User: How does a small helical binder settle on a surface where acidic and basic side chains lie among tryptophans and other greasy groups? The target is a WYL domain-containing protein from unclassified Acidobacteriota, possibly just one domain of it, and the minibinder has 78 residues.

Target sequence: MPYEVTFTKRVEIMDRGHYINECCVGGDAVVEHLLPAVERRYVAVRANQEDWGWFIWCRQQGVKLAIDIHADDPEQGRFRIHLTSRLRRWGLIDSTRDTPELDELRDLVVAELTPWVDGPCHFARVDKSDQ

Starting binder: SVDAALNRLEQKLKDFKASLDTAPDVSDEVDDQAVLIEQMVNFGSKQKLTPEQQARLDKLIATQKELFKRQEELARQQ

The two are predicted to dock like this:
Amino acid sequence: MPYEVTFTKRVEIMDRGHYINECCVGGDAVVEHLLPAVERRYVAVRANQEDWGWFIWCRQQGVKLAIDIHADDPEQGRFRIHLTSRLRRWGLIDSTRDTPELDELRDLVVAELTPWVDGPCHFARVDKSDQ
Amino acid sequence: SVDAALNRLEQKLKDFKASLDTAPDVSDEVDDQAVLIEQMVNFGSKQKLTPEQQARLDKLIATQKELFKRQEELARQQ
């Protein structure tokens, strides 16, 4: 079951040509903040933006982990992060699961955000019905 | 745009299919492709898709599902 973290942090916004889509605006600053801690803890770390937002992918012990970053209101510094994990399996699209590795990633992300953001981090488990 | 995102996903699926034809171990590619389609589904749920866009997305999901089932069968035989 994925986790969602929401927070406010006013960040420097690059020229709009830097971003693929509105949901990407400012997410590069969030990636820049989180990436060192992720690289220290995990392997196969990759970060980029796509038409649907910024992300950091990494792995631990056969588990693929994803930090998906969405700008809800970049001018007000409002961001949303979804955290997911997948075991290395093939088959149907719905292979996402809860793992201890996901809980560890959640703790790392919250620990890195808490001293940095402009207010509280709001943490929730995301029901699949919200998809 | 939604059309641009669908074009991107379609290209990634073509690249994934090509990698299945050329290499026996595609574990990382399977994991990446699974994440990409979930990202697009989440993005699409926030958008109001036209019937044509929804049909395109549904077709891409179905294609990926078939490719994953085939790859799972091949991996199980090893």
């Amino acid at each position: 079951m994925p986790y969602e973290v929401t927070f406010t942090k006013r960040v420097e916004i690059m020229d709009r040509g830097h971003y693929i889509n509105e949901c990407c605006v400012g997410g590069d600053a969030v990636v820049e903040h989180l990436l060192p801690a992720v690289e220290r803890r995990y392997v196969a770390v990759r970060a980029n933006q796509e038409d649907w937002g910024w992300f950091i992918w990494c792995r631990q012990q056969g588990v693929k982990l994803a930090i998906d970053i969405h700008a809800d209101d970049p001018e007000q510094g409002r961001f949303r992060i979804h955290l997911t994990s997948r075991l290395r399996r093939w088959g149907l699209i719905d292979s996402t699961r809860d793992t201890p590795e996901l809980d560890e990633l959640r703790d790392l992300v919250v620990a890195e955000l808490t001293p940095w953001v402009d207010g509280p981090c709001h943490f929730a488990r995301v029901d699949k019905s919200d998809q | 745009s939604v059309d641009a995102a669908l074009n991107r996903l379609e290209q990634k699926l073509k690249d994934f299919k090509a990698s299945l034809d050329t290499a026996p171990d595609v574990s990382d590619e399977v994991d990446d492709q699974a994440v990409l389609i979930e990202q697009m589904v989440n993005f699409g749920s926030k958008q109001k898709l036209t019937p044509e866009q929804q049909a395109r997305l549904d077709k891409l999901i179905a294609t990926q599902k078939e490719l994953f089932k085939r790859q799972e069968e091949l991996a199980r035989q090893q």

Expert: It has to cover nonpolar surface without stranding charges away from water or a partner. Every structure and binding effect discussed here is computed, not measured. Each design makes one substitution in the parent sequence, meaning the best binder so far.

User: What does glutamate in place of Asp58 do in the binder's third helix?

Expert: The starting binder has no reliable placement on the target, so Asp58 has no assignable partners. Predicted binding is essentially unchanged. The longer acid leaves the placement uncertain, and the parent sequence stays.

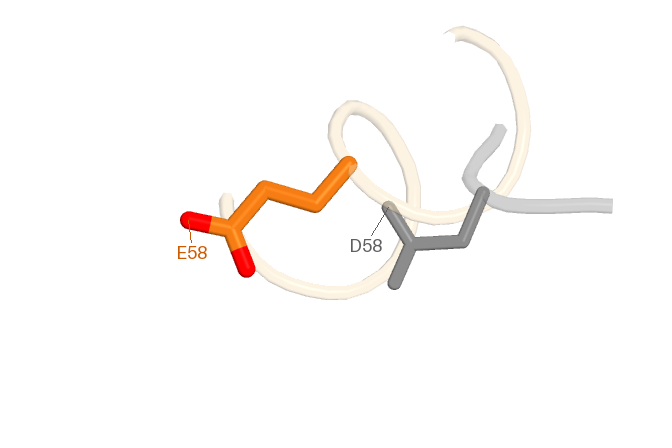
Glutamate in place of Asp58, with no target residue near enough to draw; close-ups show old side chains gray, new ones orange and target residues blue. In every panel, a dashed line is a polar contact in that particular model; the text follows the consensus of the predictions, so the two can differ.

User: And leucine in place of Lys12, in the first helix?

Expert: The lysine's contacts are likewise unknown. This design is predicted to bind about as well as the parent sequence. Leucine finds no consistent partner and is not kept.

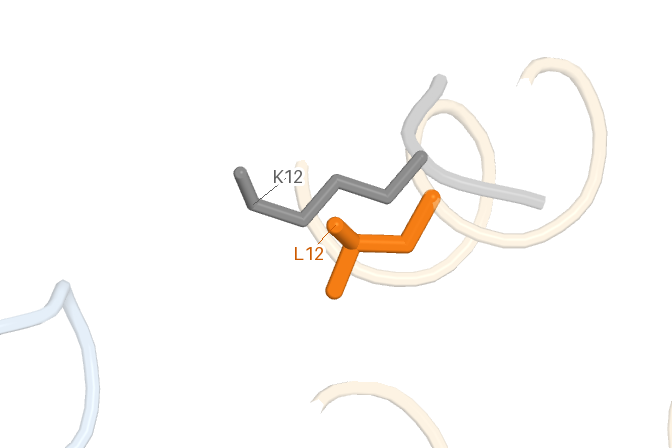
Leucine in place of Lys12, with the old binder overlaid on the new pose and no target residue nearby.

User: What about lysine in place of Ile37, in the second helix?

Expert: Ile37 cannot be located relative to the target. The substitution is computed to be unfavorable. Docking stays uncertain, so no contact explains the loss.

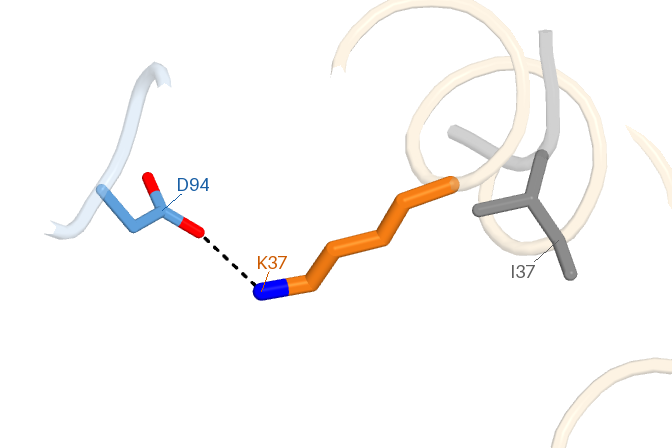
Lysine in place of Ile37 with target Asp94, the old binder overlaid on the new pose.

User: How does methionine in place of Arg8 fare?

Expert: This first-helix arginine has no defined partner in the starting binder. The design is predicted to bind more weakly. It gives up a positive charge, but without a trustworthy pose the cause is open.

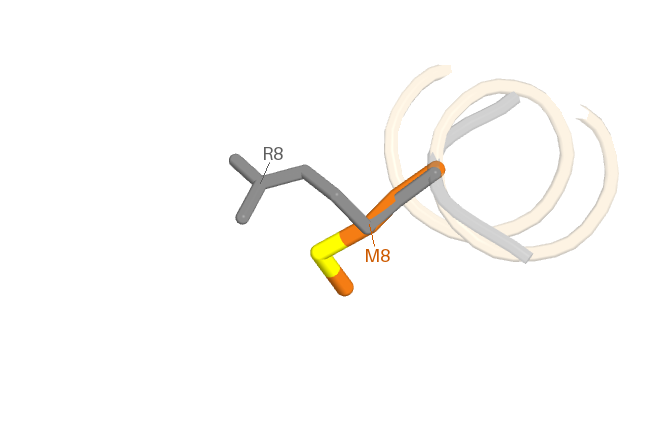
Methionine in place of Arg8, with the old binder overlaid on the new pose and no target residue nearby.

User: What happens with isoleucine in place of Gln39, in the second helix?

Expert: What Gln39 touches is unresolved at this stage. Isoleucine is computed to be unfavorable. A branched hydrocarbon replaces a polar amide, and the complex remains too uncertain to interpret.

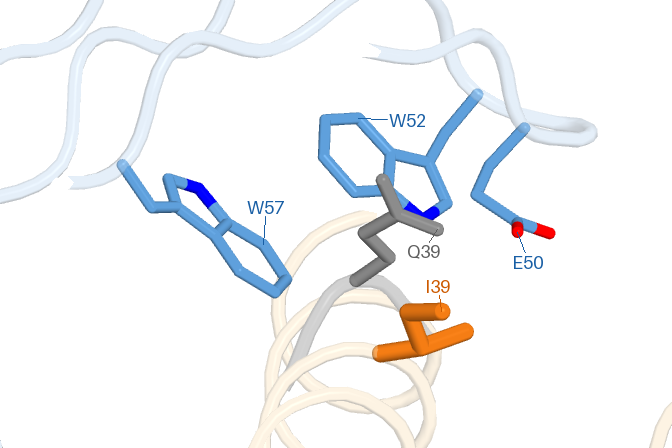
Isoleucine in place of Gln39 with target Glu50, Trp52 and Trp57, the old binder overlaid on the new pose.

User: And arginine in place of Ser1?

Expert: Ser1 sits in the loop that begins the chain, with no known partner. Computed binding hardly moves. The added charge does not settle the pose, and serine stays.

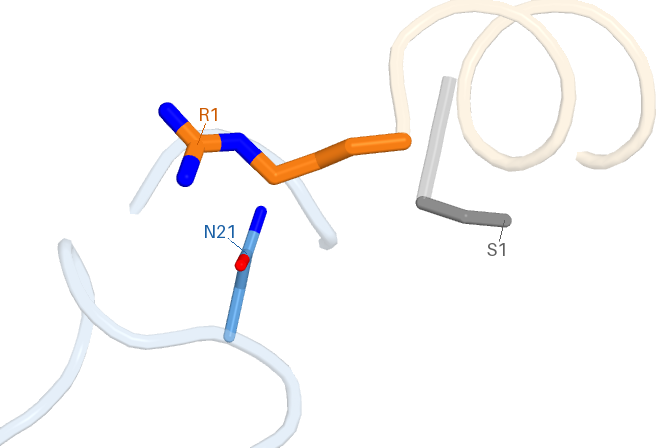
Arginine in place of Ser1, with target Asn21.

User: What about alanine in place of Lys12?

Expert: The lysine still has no assignable contacts. With alanine, the binder is predicted to bind more weakly. Since leucine is tolerated, side-chain size may matter, though there is no dependable pose to support that.

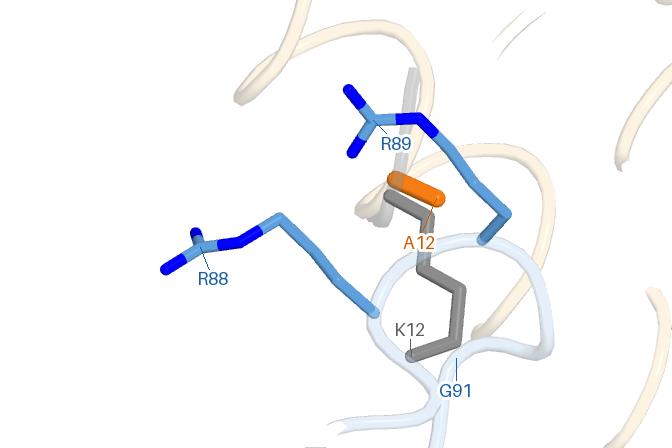
Alanine in place of Lys12 with target Arg88, Arg89 and Gly91, the old binder overlaid on the new pose.

User: How about valine in place of Gln39?

Expert: The glutamine's partners remain undefined. This substitution is computed to be unfavorable, and the pose stays unresolved. Valine and isoleucine both branch next to the backbone and lack polar groups, so either poor helix formation or lost polarity could be responsible.

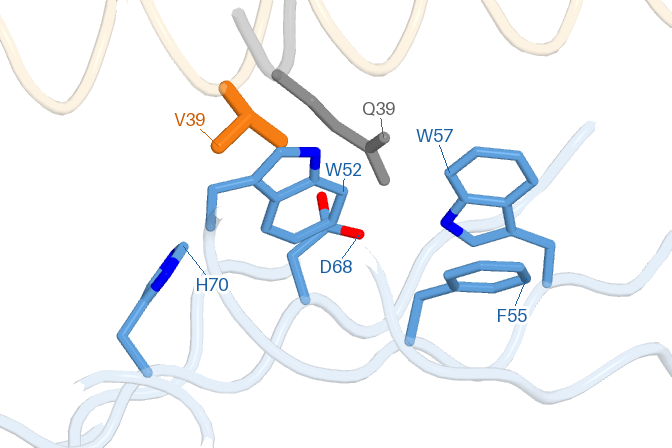
Valine in place of Gln39, with target Trp52, Phe55, Trp57, Asp68 and His70.

User: What does asparagine in place of Ser45 do?

Expert: Ser45, in the second helix, also lacks defined contacts. The design is predicted to bind far more tightly and becomes the parent sequence. The binder now has an interpretable pose, yet Asn45 makes no lasting contact with the target. Its effect may be indirect; the contacts do not explain it.

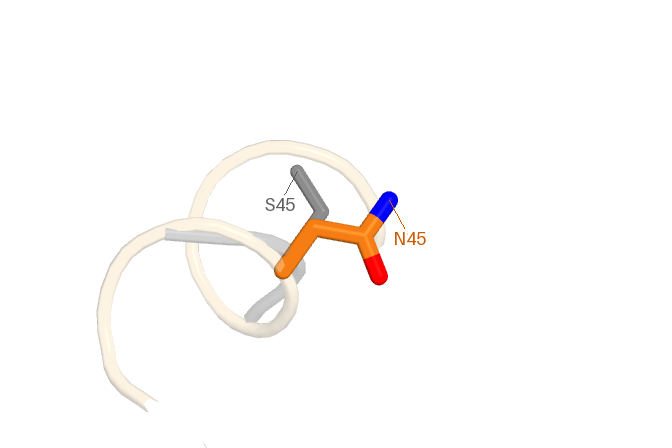
Asparagine in place of Ser45, with the old binder overlaid on the new pose and no target residue nearby.

User: With Asn45 kept, what about methionine in place of Gln71?

Expert: Gln71, in the third helix, has no regular target partner here. Methionine is computed to be unfavorable. It finds no partner either, leaving the loss unexplained.

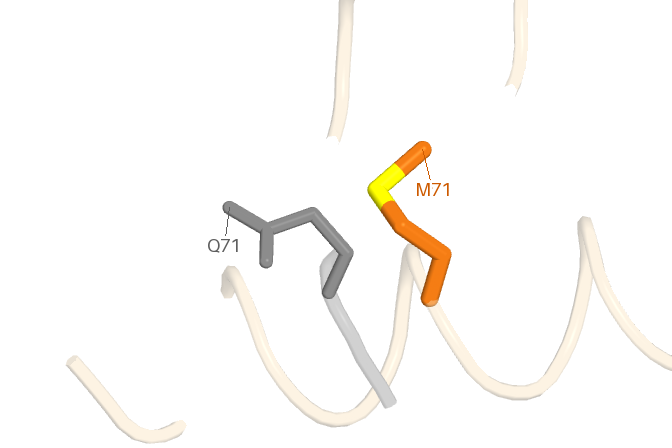
Methionine in place of Gln71, with no target residue near enough to draw.

User: And arginine in place of Phe68, in the same helix?

Expert: Phe68 rests against Leu92 in a target loop. The substitution is computed to be favorable and is carried forward. Arginine still lies against Leu92 and adds a hydrogen bond to the backbone of target Ile93. Its long stem probably stands in for the ring, while its tip supplies a donor that phenylalanine lacks.

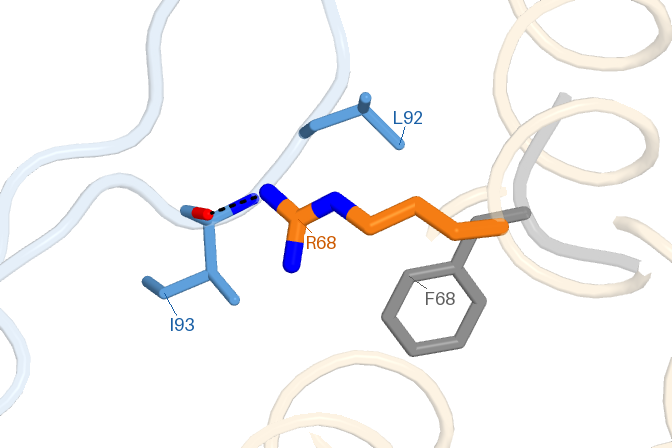
Arginine in place of Phe68 with target Leu92 and Ile93, the old binder overlaid on the new pose.

User: What happens with glutamine in place of Asp28?

Expert: Asp28, in the second helix, engages Arg59 on a target strand through a salt bridge, a backbone hydrogen bond and packing. This design is predicted to bind far more weakly. It no longer docks reliably, which suggests that a neutral, longer amide cannot replace the carboxylate beside that arginine.

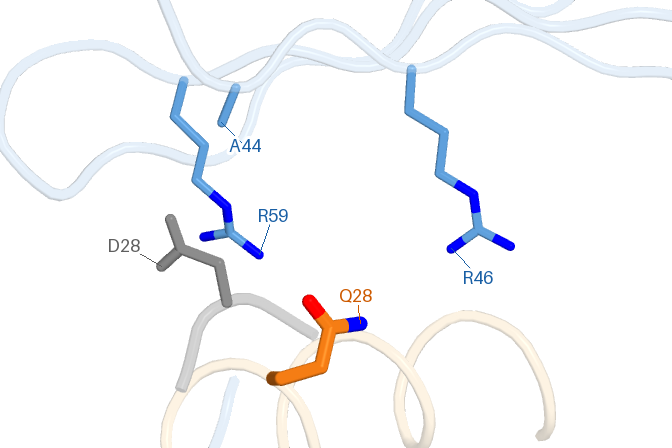
Glutamine in place of Asp28 with target Ala44, Arg46 and Arg59, the variant overlaid on the earlier pose.

User: How does arginine in place of the binder's Lys46 fare?

Expert: This second-helix lysine donates a hydrogen bond to the backbone of target Gln131. Arginine is computed to be strongly unfavorable. It only grazes target Trp52, and the binder shifts. Binder Asp28 loses its packing and backbone hydrogen bond with target Arg59. Binder Asp31 leaves target Ile93 to pair with Arg59, while binder Ala34 moves against Ile93. The charge is unchanged, so the bulkier tip may be what disturbs the fit.

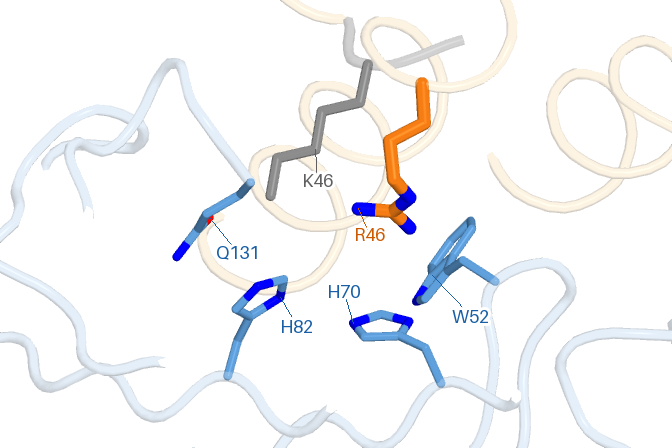
Arginine in place of Lys46 with target Trp52, His70, His82 and Gln131, the old binder overlaid on the new pose.

User: What about leucine in place of Arg68?

Expert: Binder Arg68 touches target Leu92 and bonds to the Ile93 backbone. The leucine design is predicted to bind much more weakly. Leucine holds no steady contact and the pose moves, costing binder Asp28 its packing and backbone bond with target Arg59, and binder Asp32 its salt bridge there. Both phenylalanine and leucine trail arginine, so reach and hydrogen bonding seem to matter more than greasiness.

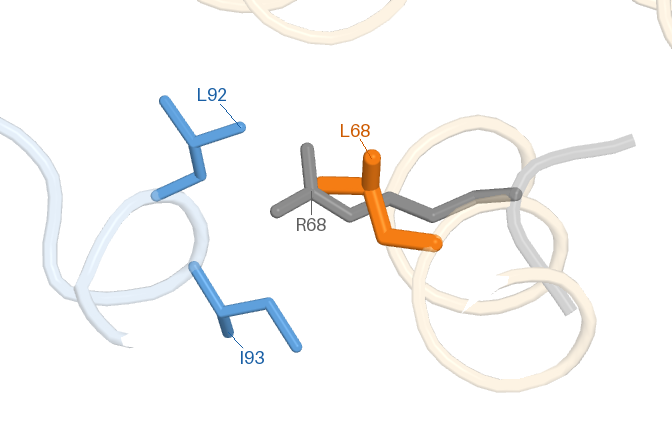
Leucine in place of Arg68, with target Leu92 and Ile93.

User: And lysine in place of Gln39?

Expert: In the current parent sequence, Gln39 lies against target Trp52 and hydrogen-bonds to both Trp52 and target Asp68. Lysine is computed to be strongly favorable and joins the parent sequence. It keeps the packing on Trp52 and forms a salt bridge with Asp68. A flexible hydrocarbon stem ending in a positive charge plausibly suits a ring beside an acid. Isoleucine and valine, though tried on the starting binder, offer neither that reach nor that charge.

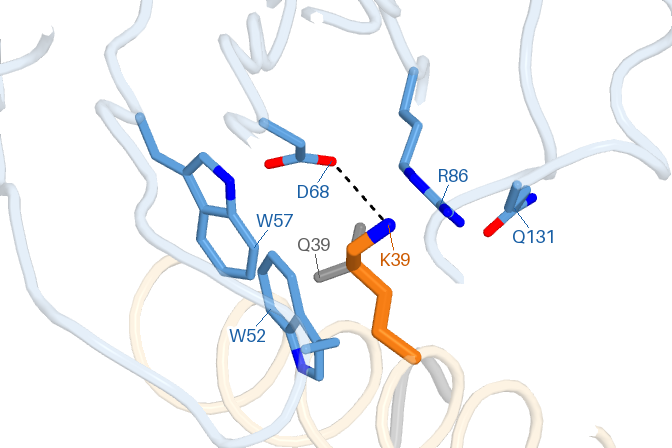
Lysine in place of Gln39, with target Trp52, Trp57, Asp68, Arg86 and Gln131.

User: What does glutamate in place of Lys12 do?

Expert: Lys12 now forms a salt bridge with target Glu50. The design is predicted to bind far more weakly. Its placement becomes uncertain, probably because one acid would face another. Leucine's earlier tolerance, in a binder without a settled pose, cautions that avoiding repulsion may matter more than the bridge itself.

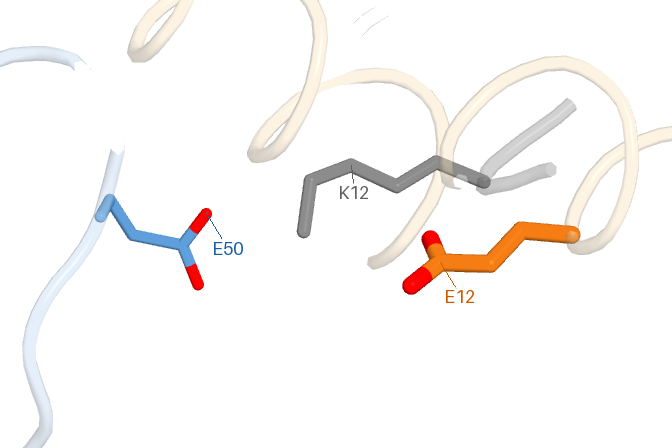
Glutamate in place of Lys12 with target Glu50, the variant overlaid on the earlier pose.

User: How about methionine in place of Ala75?

Expert: Ala75, in the third helix, sits against Gly91 in a target loop. The substitution is computed to be roughly neutral. Methionine meets the same glycine, so its extra length apparently adds little, and alanine stays.

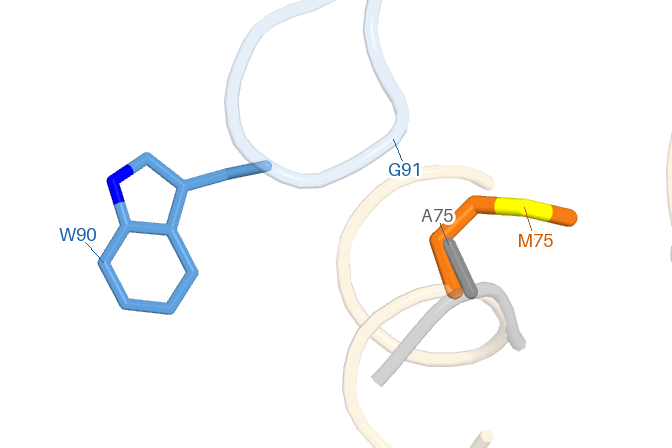
Methionine in place of Ala75, with target Trp90 and Gly91.

User: And serine in place of Phe43?

Expert: Phe43, in the second helix, covers the target loop residues Asp51 and Trp52. Serine is computed to be highly unfavorable. No reliable pose remains, presumably because a small hydroxyl cannot replace the ring's broad packing surface.

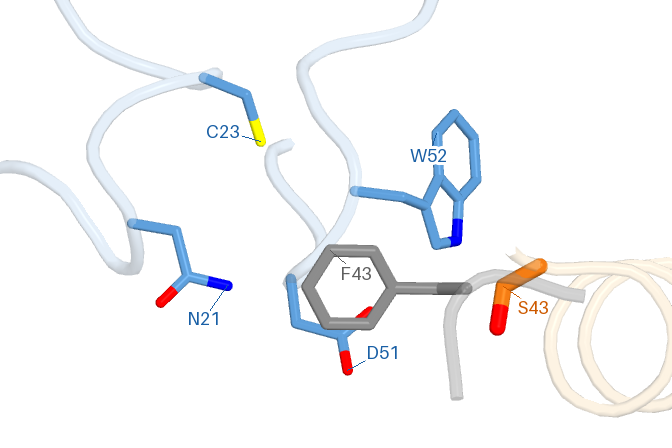
Serine in place of Phe43, with target Asn21, Cys23, Asp51 and Trp52.

User: Which design comes out best overall?

Expert: The one carrying asparagine in place of Ser45, arginine in place of Phe68 and lysine in place of Gln39. It is predicted to bind far more tightly than the starting binder, with a confidently modelled interface.

Its sequence: SVDAALNRLEQKLKDFKASLDTAPDVSDEVDDQAVLIEKMVNFGNKQKLTPEQQARLDKLIATQKELRKRQEELARQQ

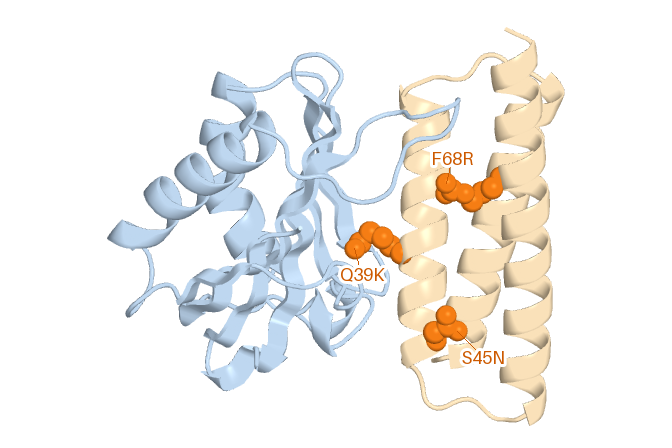
The whole final complex, with the target pale blue, the binder pale orange and side chains that differ from the start as orange spheres.

User: What does this target want from a binder?

Expert: The predictions favor a second helix that combines acids with nonpolar packing. Binder Asp28 pairs with target Arg59, Asp31 with target Arg88, Asp32 with target Arg46, Arg59 and Lys64, and Glu38 with target Arg86. Binder Val35 and Leu36 cover target Trp57, Met40 meets target Asp51, and Phe43 covers target Asp51 and Trp52.

They also favor long, positive side chains opposite the target's acids: binder Lys39 at Asp68, Lys12 at Glu50 and Arg8 at Asp51. The third helix rests on target Gly91 and Leu92 through Gln71, Glu72 and Ala75, where alanine suffices. Binder Asn45, Lys46 and Arg68 are favored too, although none is among the final model's steady contacts.

The predictions argue against neutralizing binder position 28, putting an acid at 12, using short branched hydrocarbons at 39, or replacing the ring at 43 with a small polar group. They also disfavor leucine at 68, and even the seemingly conservative arginine at 46.